Antibody Fv variants against a fungal inhibitor I9 domain

The target is an inhibitor I9 domain-containing protein from the Sordariomycetes fungi, and the binder is an antibody Fv.

Target sequence: MPTYIVTCKDDASPEQVESAKQHAKDQGGKITHEYSLIKGFAVEYPSDAVQTLESHEHVKAVEADQEVRTQ

Starting design: VH: QVQLQQSGPRLVRPSQTLSLTCAISGDSVKRLLTTWSWIRQSPSRGLEWLGRTWHIAQWSNDYAVSVKSRITVNPDTSRNQFTLQLNSVTPEDTALYYCARELLDEDAGPTGFDYWGQGTLVTVSS VL: QSALTQPASVSGSPGQSITISCTGTSSDVEISDYVSWYQQHPDKAPKVLLYEVSKRASGVSSRFSGSKSGNTASLTISGLQAEDQADYHCSSLGSNNEIVFGGGTKLTVL

Computed backbone of the complex, before any changes:
């Protein structure tokens, strides 16, 4: 499963961030990192289900971790 | 080799806007888990972190509370640079200004500023 | 006034070890586990030595080591050399994700 970086909305509470993590786990994701500077986490997640992360109420953005775009 | 090259005026009048630019070579301003900061140094206050910009799918900023009402840090991906705007300056804003890169670890924790610009001494005076 | 307190100066002789402290100044300024240390020679930008309390940045000598106990982080420089004469700054991740710096310590090698 690819790794994705998930950021939560700026106004998300700690409980809402935990809700997003739990949602990812419930969909078969594995949390690999919990972030210190940003409201977010890294998760190994089915690439065909990424829309379920992107559509979550408290999620701001999702980006694939394995790709550093230099252009 | 990563290099940060600063440019901008060194004399700014009180109440005007201080504007500085940091051009990046050897890296991308959009690099994941990387932040781009402005830090200033003065004899009276030492090193002072002012703010940062970073990109994960979209741009975000964090600003020091002491300047939050006056500061903007803007990325420019087409020129691979980022800028500082500090509005309504007073002589207390006189300082040596640095831009700096900070990589974040796998837990998005700060790892220290590993590359710095050359510094720009900005004097705020009539 | 710095959010983190460092001694204004320290001195040592070549070959000795010295320690520089960095302490949070109030209950609102707690030293985090994200402590970094910087060396700054005159007219130069700071250079990161350590991050996350004790991890050495790339290319930094093992003579530089760090620790944290309670609300105090420490930088230890062993086997002092003339080139170690510089200013030393600590930083910590503060509340609201700000980076806060100590006031700096001037190290003189006698």
């Amino acid at each position: 499963m690819p790794t994705y970086i998930v950021t939560c909305k700026d106004d998300a509470s700690p409980e809402q961030v935990e809700s997003a993590k739990q949602h990812a786990k419930d969909q078969g994701g594995k949390i690999t990192h919990e972030y210190s500077l940003i409201k977010g986490f890294a998760v190994e997640y089915p690439s065909d289900a990424v829309q379920t992360l992107e559509s979550h109420e408290h999620v701001k953005a999702v980006e694939a971790d394995q790709e550093v775009r230099t252009q | 080799q990563v290099q940060l090259q600063q440019s901008g005026p060194r004399l700014v009048r009180p109440s005007q806007t201080l504007s500085l630019t940091c051009a990046i070579s050897g890296d991308s301003v959009k690099r994941l888990l990387t932040t781009w900061s402005w830090i200033r140094q003065s004899p009276s206050r030492g090193l002072e972190w002012l703010g940062r910009t970073w990109h994960i799918a979209q741009w975000s900023n964090d600003y020091a509370v002491s300047v939050k009402s006056r500061i903007t840090v803007n990325p420019d991906t087409s020129r691979n640079q980022f800028t500082l705007q500090l509005n309504s300056v007073t002589p207390e804003d006189t300082a040596l200004y640095y831009c700096a890169r900070e990589l974040l670890d796998e837990d998005a924790g700060p790892t220290g500023f590993d590359y710095w610009g050359q510094g720009t001494l900005v004097t705020v005076s009539s | 006034q710095s959010a983190l307190t460092q001694p204004a100066s320290v001195s040592g002789s070549p070959g000795q070890s010295i320690t520089i402290s960095c302490t949070g100044t109030s209950s609102d300024v707690e030293i985090s586990d994200y402590v970094s240390w910087y060396q700054q020679h005159p007219d130069k930008a700071p250079k990161v030595l350590l991050y996350e309390v004790s991890k050495r940045a790339s290319g930094v000598s093992s003579r530089f080591s760090g620790s944290k106990s309670g609300n105090t982080a420490s930088l230890t420089i062993s086997g002092l050399q003339a080139e170690d004469q510089a200013d030393y700054h600590c930083s910590s991740l503060g509340s609201n994700n700000e980076i806060v710096f100590g006031g700096g310590t001037k190290l003189t090698v006698l």

The site is mostly strand and loop. One part runs from target His33 through Tyr35 into a loop carrying Ser36, Leu37, Ile38 and Lys39. The other comprises target Ile5, Thr7 and the stretch from Lys60 to Asp65. In the starting design, VH CDR-H3 and the VL loops meet the first part, VH CDR-H1 touches the second, and VH CDR-H2 spans both.

Residues are numbered sequentially along each chain, without an antibody numbering scheme. All structures and binding outcomes here are computed rather than measured, and may be mistaken.

Variant 1. The substitutions VH S28G and L104G probably leave the binder holding the target far less tightly than the starting design, according to the prediction. VH Ser28 makes no consistent contact, whereas VH Leu104 in CDR-H3 rests against target Leu37. Glycine removes that hydrophobic side chain and adds flexibility to both loops. Position 104 is the more obvious suspect, but the variant has no reliable structure and the two effects cannot be separated.

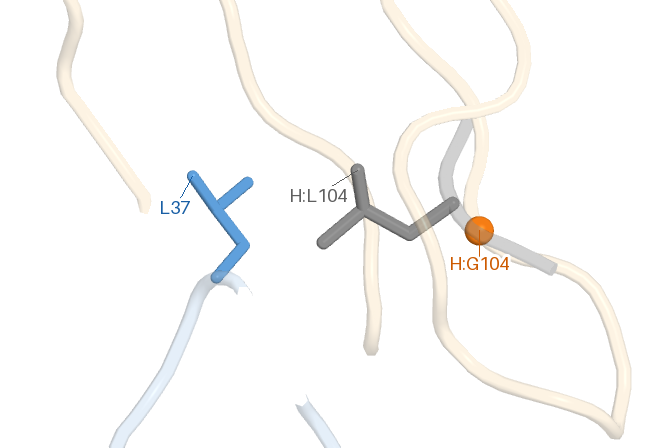
VH L104G beside target Leu37, with the old side chain in gray, the new one in orange and the target in blue. Each close-up shows one of several predicted models, with close polar atoms joined by dashes; the text goes by what most predictions agree on, which may be fewer bonds.

Variant 2. VH W54F likely makes the Fv a looser binder than the starting design in the model. This CDR-H2 tryptophan lies against target Ile38. Phenylalanine is still aromatic, but it is smaller and lacks the indole NH, so it may cover this surface less well. Where the new ring sits is uncertain.

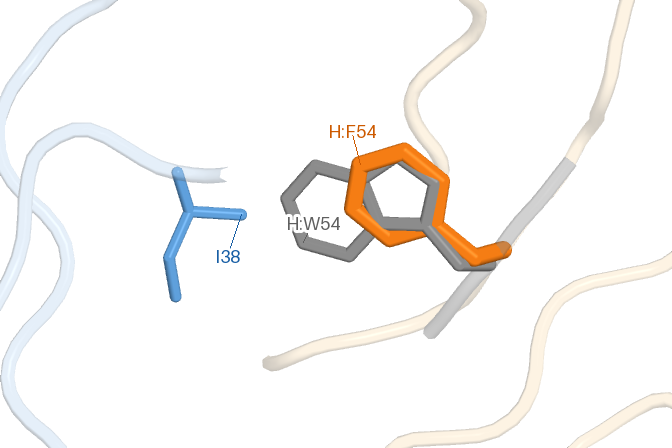
VH W54F with target Ile38.

Variant 3. With VH R52Y and D107L, it seems from the prediction that the Fv binds less strongly than the starting design. VH Arg52 leans on target Leu37, while VH Asp107 hydrogen-bonds to target His33 and pairs its backbone with that of Ser36. Leucine has no polar group to offer, and a rigid tyrosine may not fit where the flexible arginine does. Either could be responsible, since the new complex cannot be modelled with confidence.

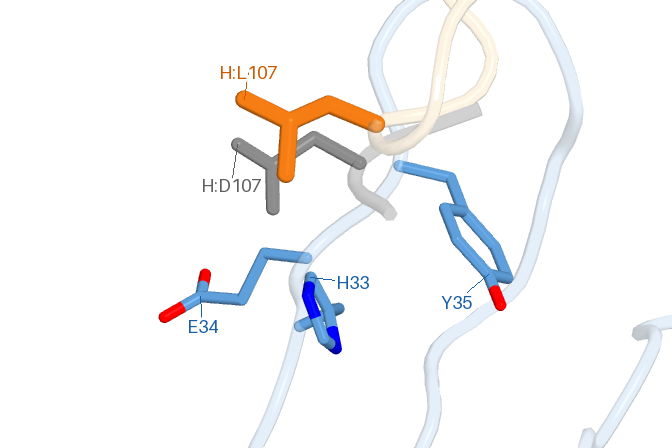
VH D107L with target His33, Glu34 and Tyr35.

Variant 4. Here the binder carries VH L32I and A108L, and predicted affinity falls far below that of the starting design. VH Leu32 touches target Ile5. VH Ala108 sits against target Tyr35 and Ile38, its backbone hydrogen-bonded to that of Leu37. So close an approach may leave no room for leucine, although the altered branching at VH position 32 could also cost something. There is no dependable structure to decide between them.

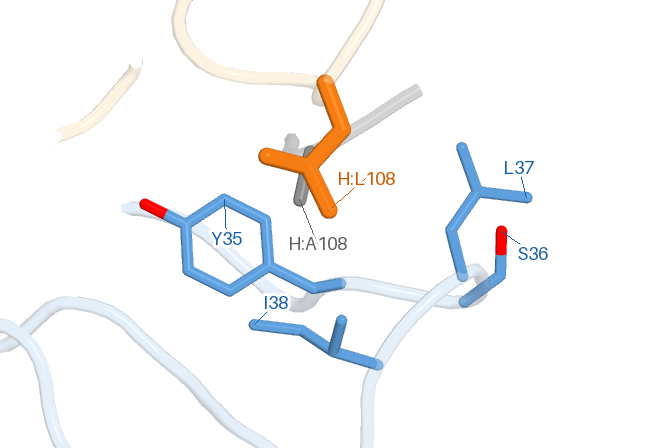
VH A108L with target Tyr35, Ser36, Leu37 and Ile38.

Variant 5. The VH E102I variant is predicted to bind the target better, and becomes the best design so far. The CDR-H3 glutamate has no steady partner on the target, whereas isoleucine packs against target Leu37. Elsewhere, VH Leu32 gains contact with target Asp65, VH Leu33 with target Tyr35, and VL Leu93 with target Ser36. In exchange, VH Glu106 stops packing on target His33, and VH Asp107 loses its hydrogen bonds to target His33 and Ser36. Replacing a charge with a hydrophobic side chain beside the target leucine appears to be worth more than those bonds.

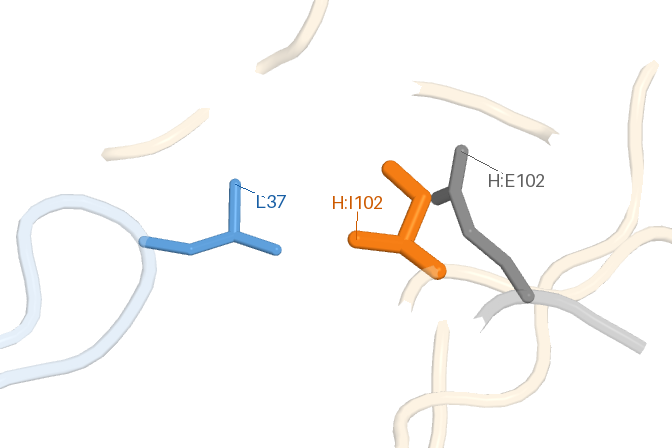
VH E102I with target Leu37.

Variant 6. As long as VH L33Y and E106L are included together, the binder is expected to underperform the best design so far. VH Leu33 contacts target Ile5 and Tyr35; tyrosine keeps the first, loses the second and hydrogen-bonds to target Asp65, which VH Leu32 no longer touches. VH Glu106 only grazes target His33, whereas leucine makes a backbone hydrogen bond to it and lies against target Tyr35. With further contacts gained at target Leu37 and Ala61, the interface does not readily explain the decline.

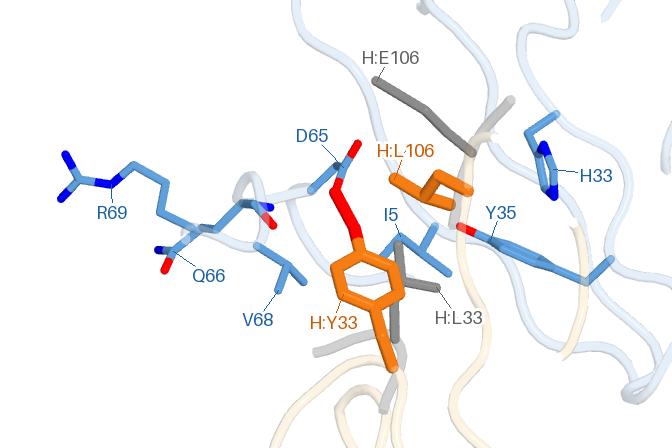
VH L33Y and E106L with target residues including Ile5, His33, Tyr35 and Asp65.

Variant 7. VH L104Q with VL Y34L probably loosens modelled binding relative to the best design so far. In that design VH Leu104 spans target Tyr35, Leu37 and Ile38, and glutamine retains only Tyr35. VL position 34 touches target Ser36 with either side chain. Other binder residues pick up target Ile38, but VH Arg52 loses its packing on target Leu37. A polar amide in this hydrophobic cluster is a plausible cause, though the VL substitution may contribute.

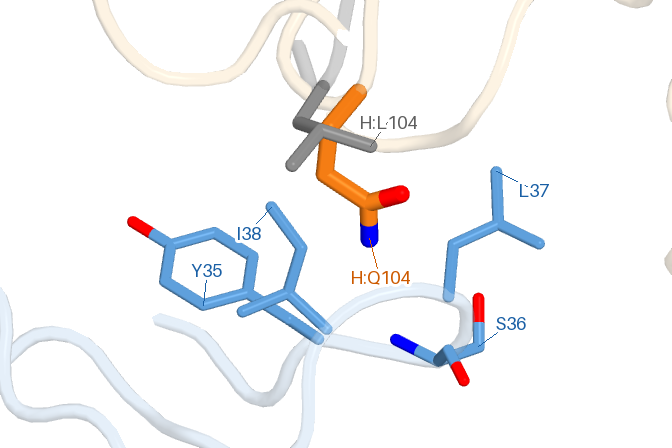
VH L104Q with target Tyr35, Ser36, Leu37 and Ile38.

Variant 8. VH R31I and G109L are predicted to make the Fv a looser binder than the best design so far. VH Arg31 reaches target Val68, while the shorter isoleucine merely brushes target Thr70. VH Gly109 is in marginal contact with target His33, and leucine there finds no steady partner. VH Leu32 also comes away from target Glu63 and Asp65, and gains at target Leu37 and Tyr35 apparently do not compensate. Both substitutions seem to add hydrophobic surface with little to bury it against.

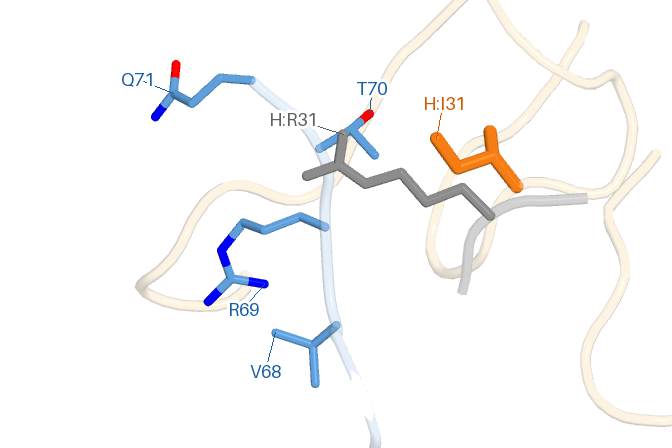
VH R31I with target Val68, Arg69, Thr70 and Gln71.

Variant 9. It seems from the model that the VH S60Y variant binds far less strongly than the best design so far. This CDR-H2 serine hydrogen-bonds to target Lys60. Tyrosine replaces that bond with packing against target Thr7 and Lys60, and VH Leu32 loses contact with target Glu63. The position appears to suit a small polar side chain, with the ring perhaps too bulky for a close fit along the target strand.

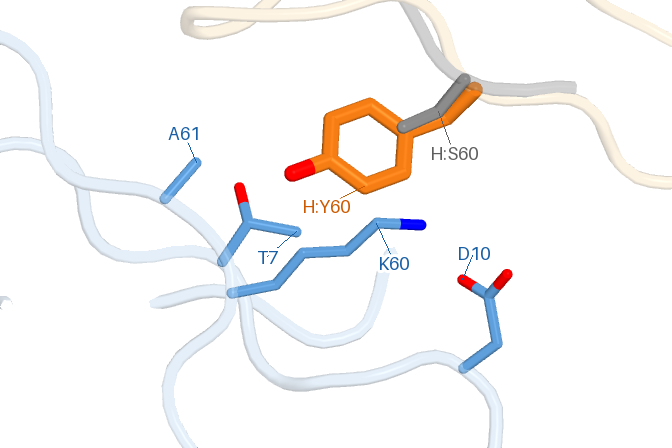
VH S60Y with target Thr7, Asp10, Lys60 and Ala61.

Variant 10. With VH I56L and S60N on the binder, computed affinity decreases relative to the best design so far. At VH position 56, leucine keeps the isoleucine's contact with target Ile5 and adds Glu63. At VH position 60, asparagine hydrogen-bonds to target Lys60 as serine does. The contacts therefore do not account for the loss, which may reflect finer differences in shape.

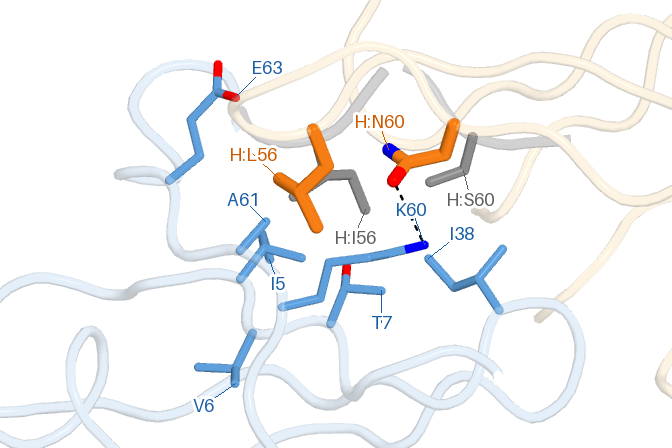
VH I56L and S60N with target residues including Ile5, Thr7, Lys60 and Glu63.

Variant 11. The variant with VH R31P and L33W is predicted to bind worse than the best design so far. Proline gives up the arginine's contact with target Val68, while tryptophan touches the same target Ile5 and Tyr35 as leucine. Between them, VH Leu32 loses its packing on target Ile5, Glu63 and Asp65. Despite gains in CDR-H2 and CDR-L3, this suggests that the proline, the large ring or both unseat CDR-H1.

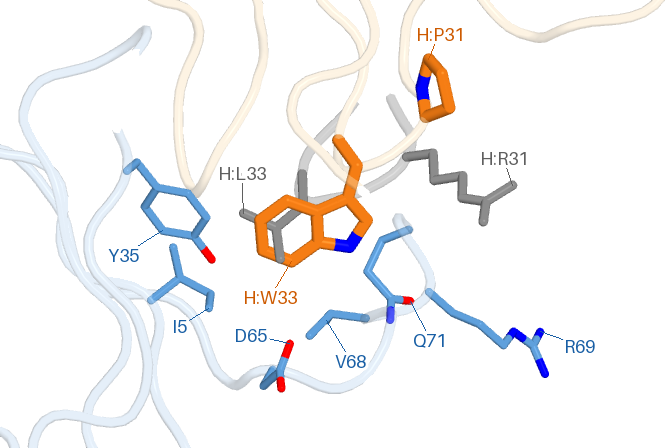
VH R31P and L33W with target residues including Ile5, Tyr35, Asp65 and Val68.

Variant 12. With VH I56V and VL N97R included, the binder is expected to outbind the best design so far, and both substitutions are carried forward alongside VH E102I. Although smaller than isoleucine, the valine touches target Thr7 as well as Ile5. In CDR-L3, the asparagine packs only on target Leu37, while the longer arginine extends along Leu37, Ile38 and Lys39. VH Thr35, Gln58 and Ala108 also gain contacts with target Leu37, Ala61 and Tyr35, respectively. Closer seating of CDR-H2 and wider coverage of the target loop are both plausible reasons.

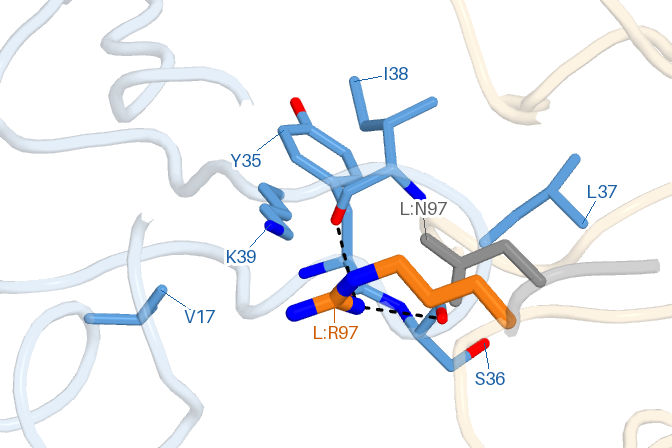
VL N97R with target residues including Leu37, Ile38 and Lys39.

Variant 13. VH T35W and VL Y34L probably leave predicted binding far weaker than in the best design so far. Where VH Thr35 touches target Leu37, tryptophan also reaches Ile38. The VL leucine keeps the tyrosine's contact with target Ser36 and adds Leu37. However, VH Arg52 loses target Leu37, VH Leu32 loses target Asp65, and VH Gln58 loses its hydrogen bond to the backbone of target Lys60. The tryptophan may crowd the interface, but Y34L also appears in variant 7 and cannot be cleared.

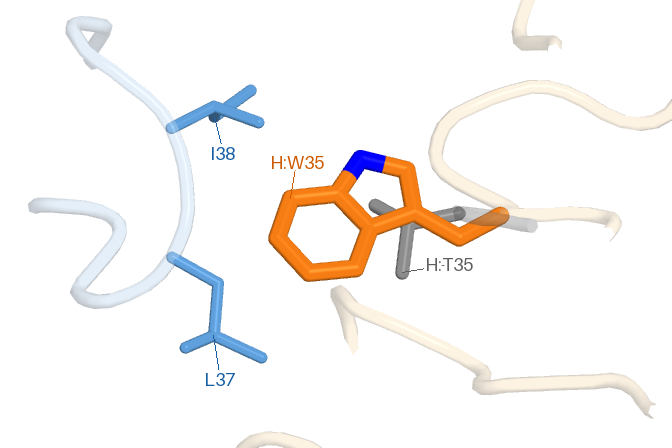
VH T35W with target Leu37 and Ile38.

Variant 14. VH A57K and VL R97M likely make a tighter binder in the model, and this becomes the best design so far. VH position 57 hydrogen-bonds through its backbone to target Glu63 either way; lysine might complement that acidic neighborhood, though no salt bridge is seen. The VL methionine lies against target Ser36 and Lys39, where arginine covered Leu37, Ile38 and Lys39. VH Trp54 gains a hydrogen bond to target Thr7 and VH Glu106 packs on target His33, while a few contacts disappear, including the bond from VH Gln58 to target Lys60. Neither substitution can be credited alone.

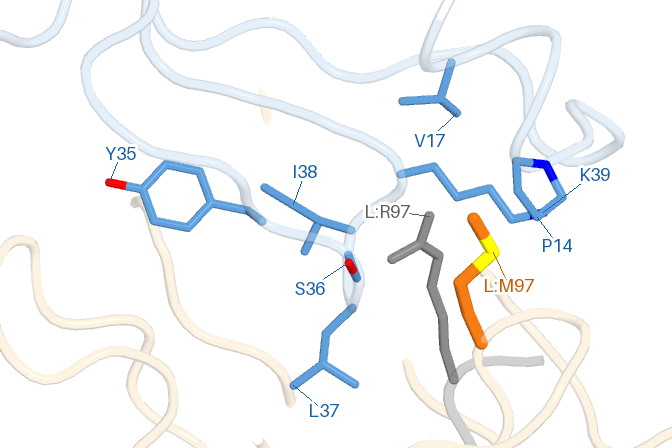
VL R97M with target residues including Ser36, Leu37, Ile38 and Lys39.

Variant 15. It seems that the VH N61T variant binds about as strongly as the best design so far in the prediction, and it is not carried forward. Both asparagine and threonine only skim target Asp10, which fits a tolerant position at the rim. VH Glu106 loses its packing on target His33 at no evident cost.

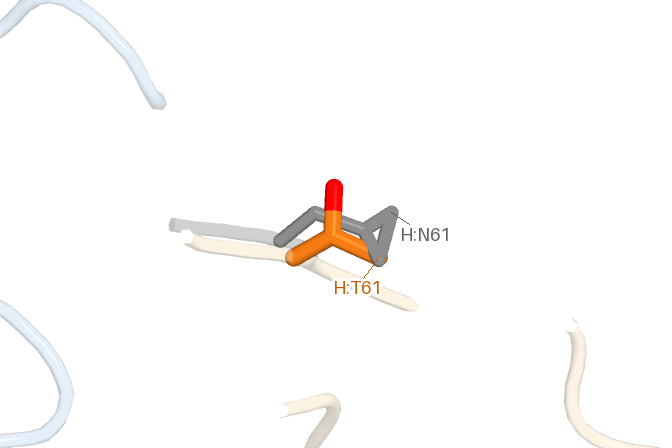
VH N61T, with no target residue close enough to be drawn.

Variant 16. With VH V56I and K57A, predicted affinity drops far below that of the best design so far. Both substitutions restore starting residues. VH Val56 touches target Ile5, Thr7, Ala61 and Val62, and isoleucine keeps only the first two. The backbone bond from VH position 57 to target Glu63 survives, but hydrogen bonds are lost from VH Trp54 to target Thr7, VH Trp59 to target Lys60, and VH Glu106 to target His33. The extra methyl group may hold CDR-H2 off the strand, or the lysine's charge may be missed; only the pair is tested.

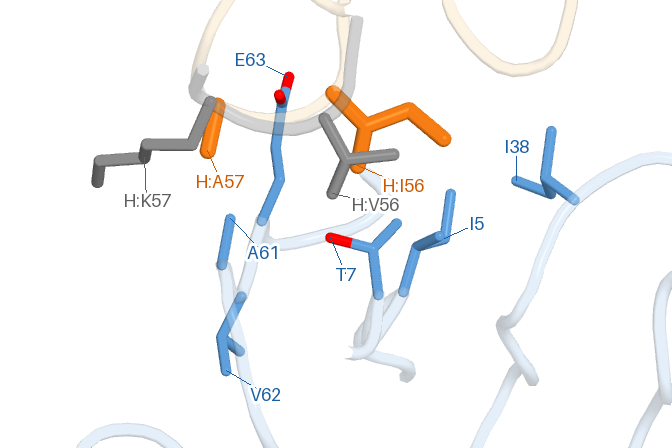
VH V56I and K57A with target residues including Ile5, Thr7, Ala61, Val62 and Glu63.

The best design overall is variant 14, which is predicted to bind far better than the starting design. It differs from the start by VH I56V, A57K and E102I and VL N97M.

Final design: VH: QVQLQQSGPRLVRPSQTLSLTCAISGDSVKRLLTTWSWIRQSPSRGLEWLGRTWHVKQWSNDYAVSVKSRITVNPDTSRNQFTLQLNSVTPEDTALYYCARILLDEDAGPTGFDYWGQGTLVTVSS VL: QSALTQPASVSGSPGQSITISCTGTSSDVEISDYVSWYQQHPDKAPKVLLYEVSKRASGVSSRFSGSKSGNTASLTISGLQAEDQADYHCSSLGSNMEIVFGGGTKLTVL

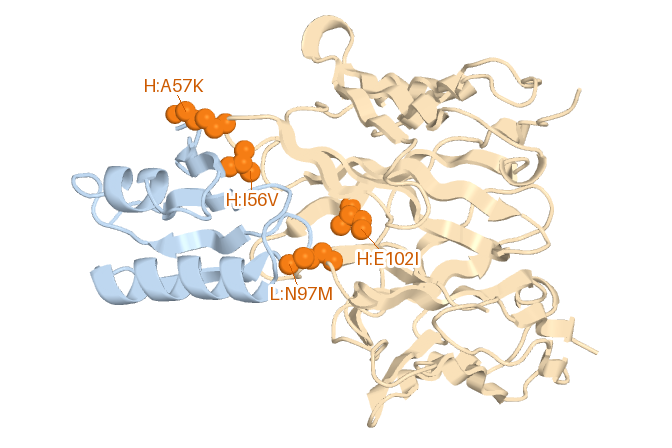
The final complex, with the target in pale blue, the binder in pale orange and the side chains that differ from the start as orange spheres.

The predictions favor a binder that surrounds target Leu37 and Ile38 with nonpolar surface. VH Ile102, Leu104, Pro110 and Trp54 supply it together with VL Leu93 and Ile99, while VH Arg52 both packs on target Leu37 and hydrogen-bonds to its backbone. Isoleucine in place of glutamate at VH position 102 is the one gain traceable to a single substitution. At VL position 97, the favored designs carry a long, flexible side chain that reaches target Lys39.

Along the target strands, the predictions favor a closely fitted CDR-H2: compact VH Val56 paired with Lys57, backbone hydrogen bonds to target Glu63 and Lys60, tryptophan at VH position 54 and a small hydrogen-bonding serine at VH position 60. In CDR-H1, VH Leu32 and Leu33 cover target Ile5 and its surroundings.

The clearest things to avoid are tyrosine at VH position 60 and phenylalanine at VH position 54. Paired substitutions also argue, less directly, against bulky residues at VH positions 33, 35 and 108, glycine or glutamine at VH position 104, and leucine at VL position 34. Extra contacts often accompany weaker predicted binding here, so a new side chain is best judged by how well the surrounding loops stay seated.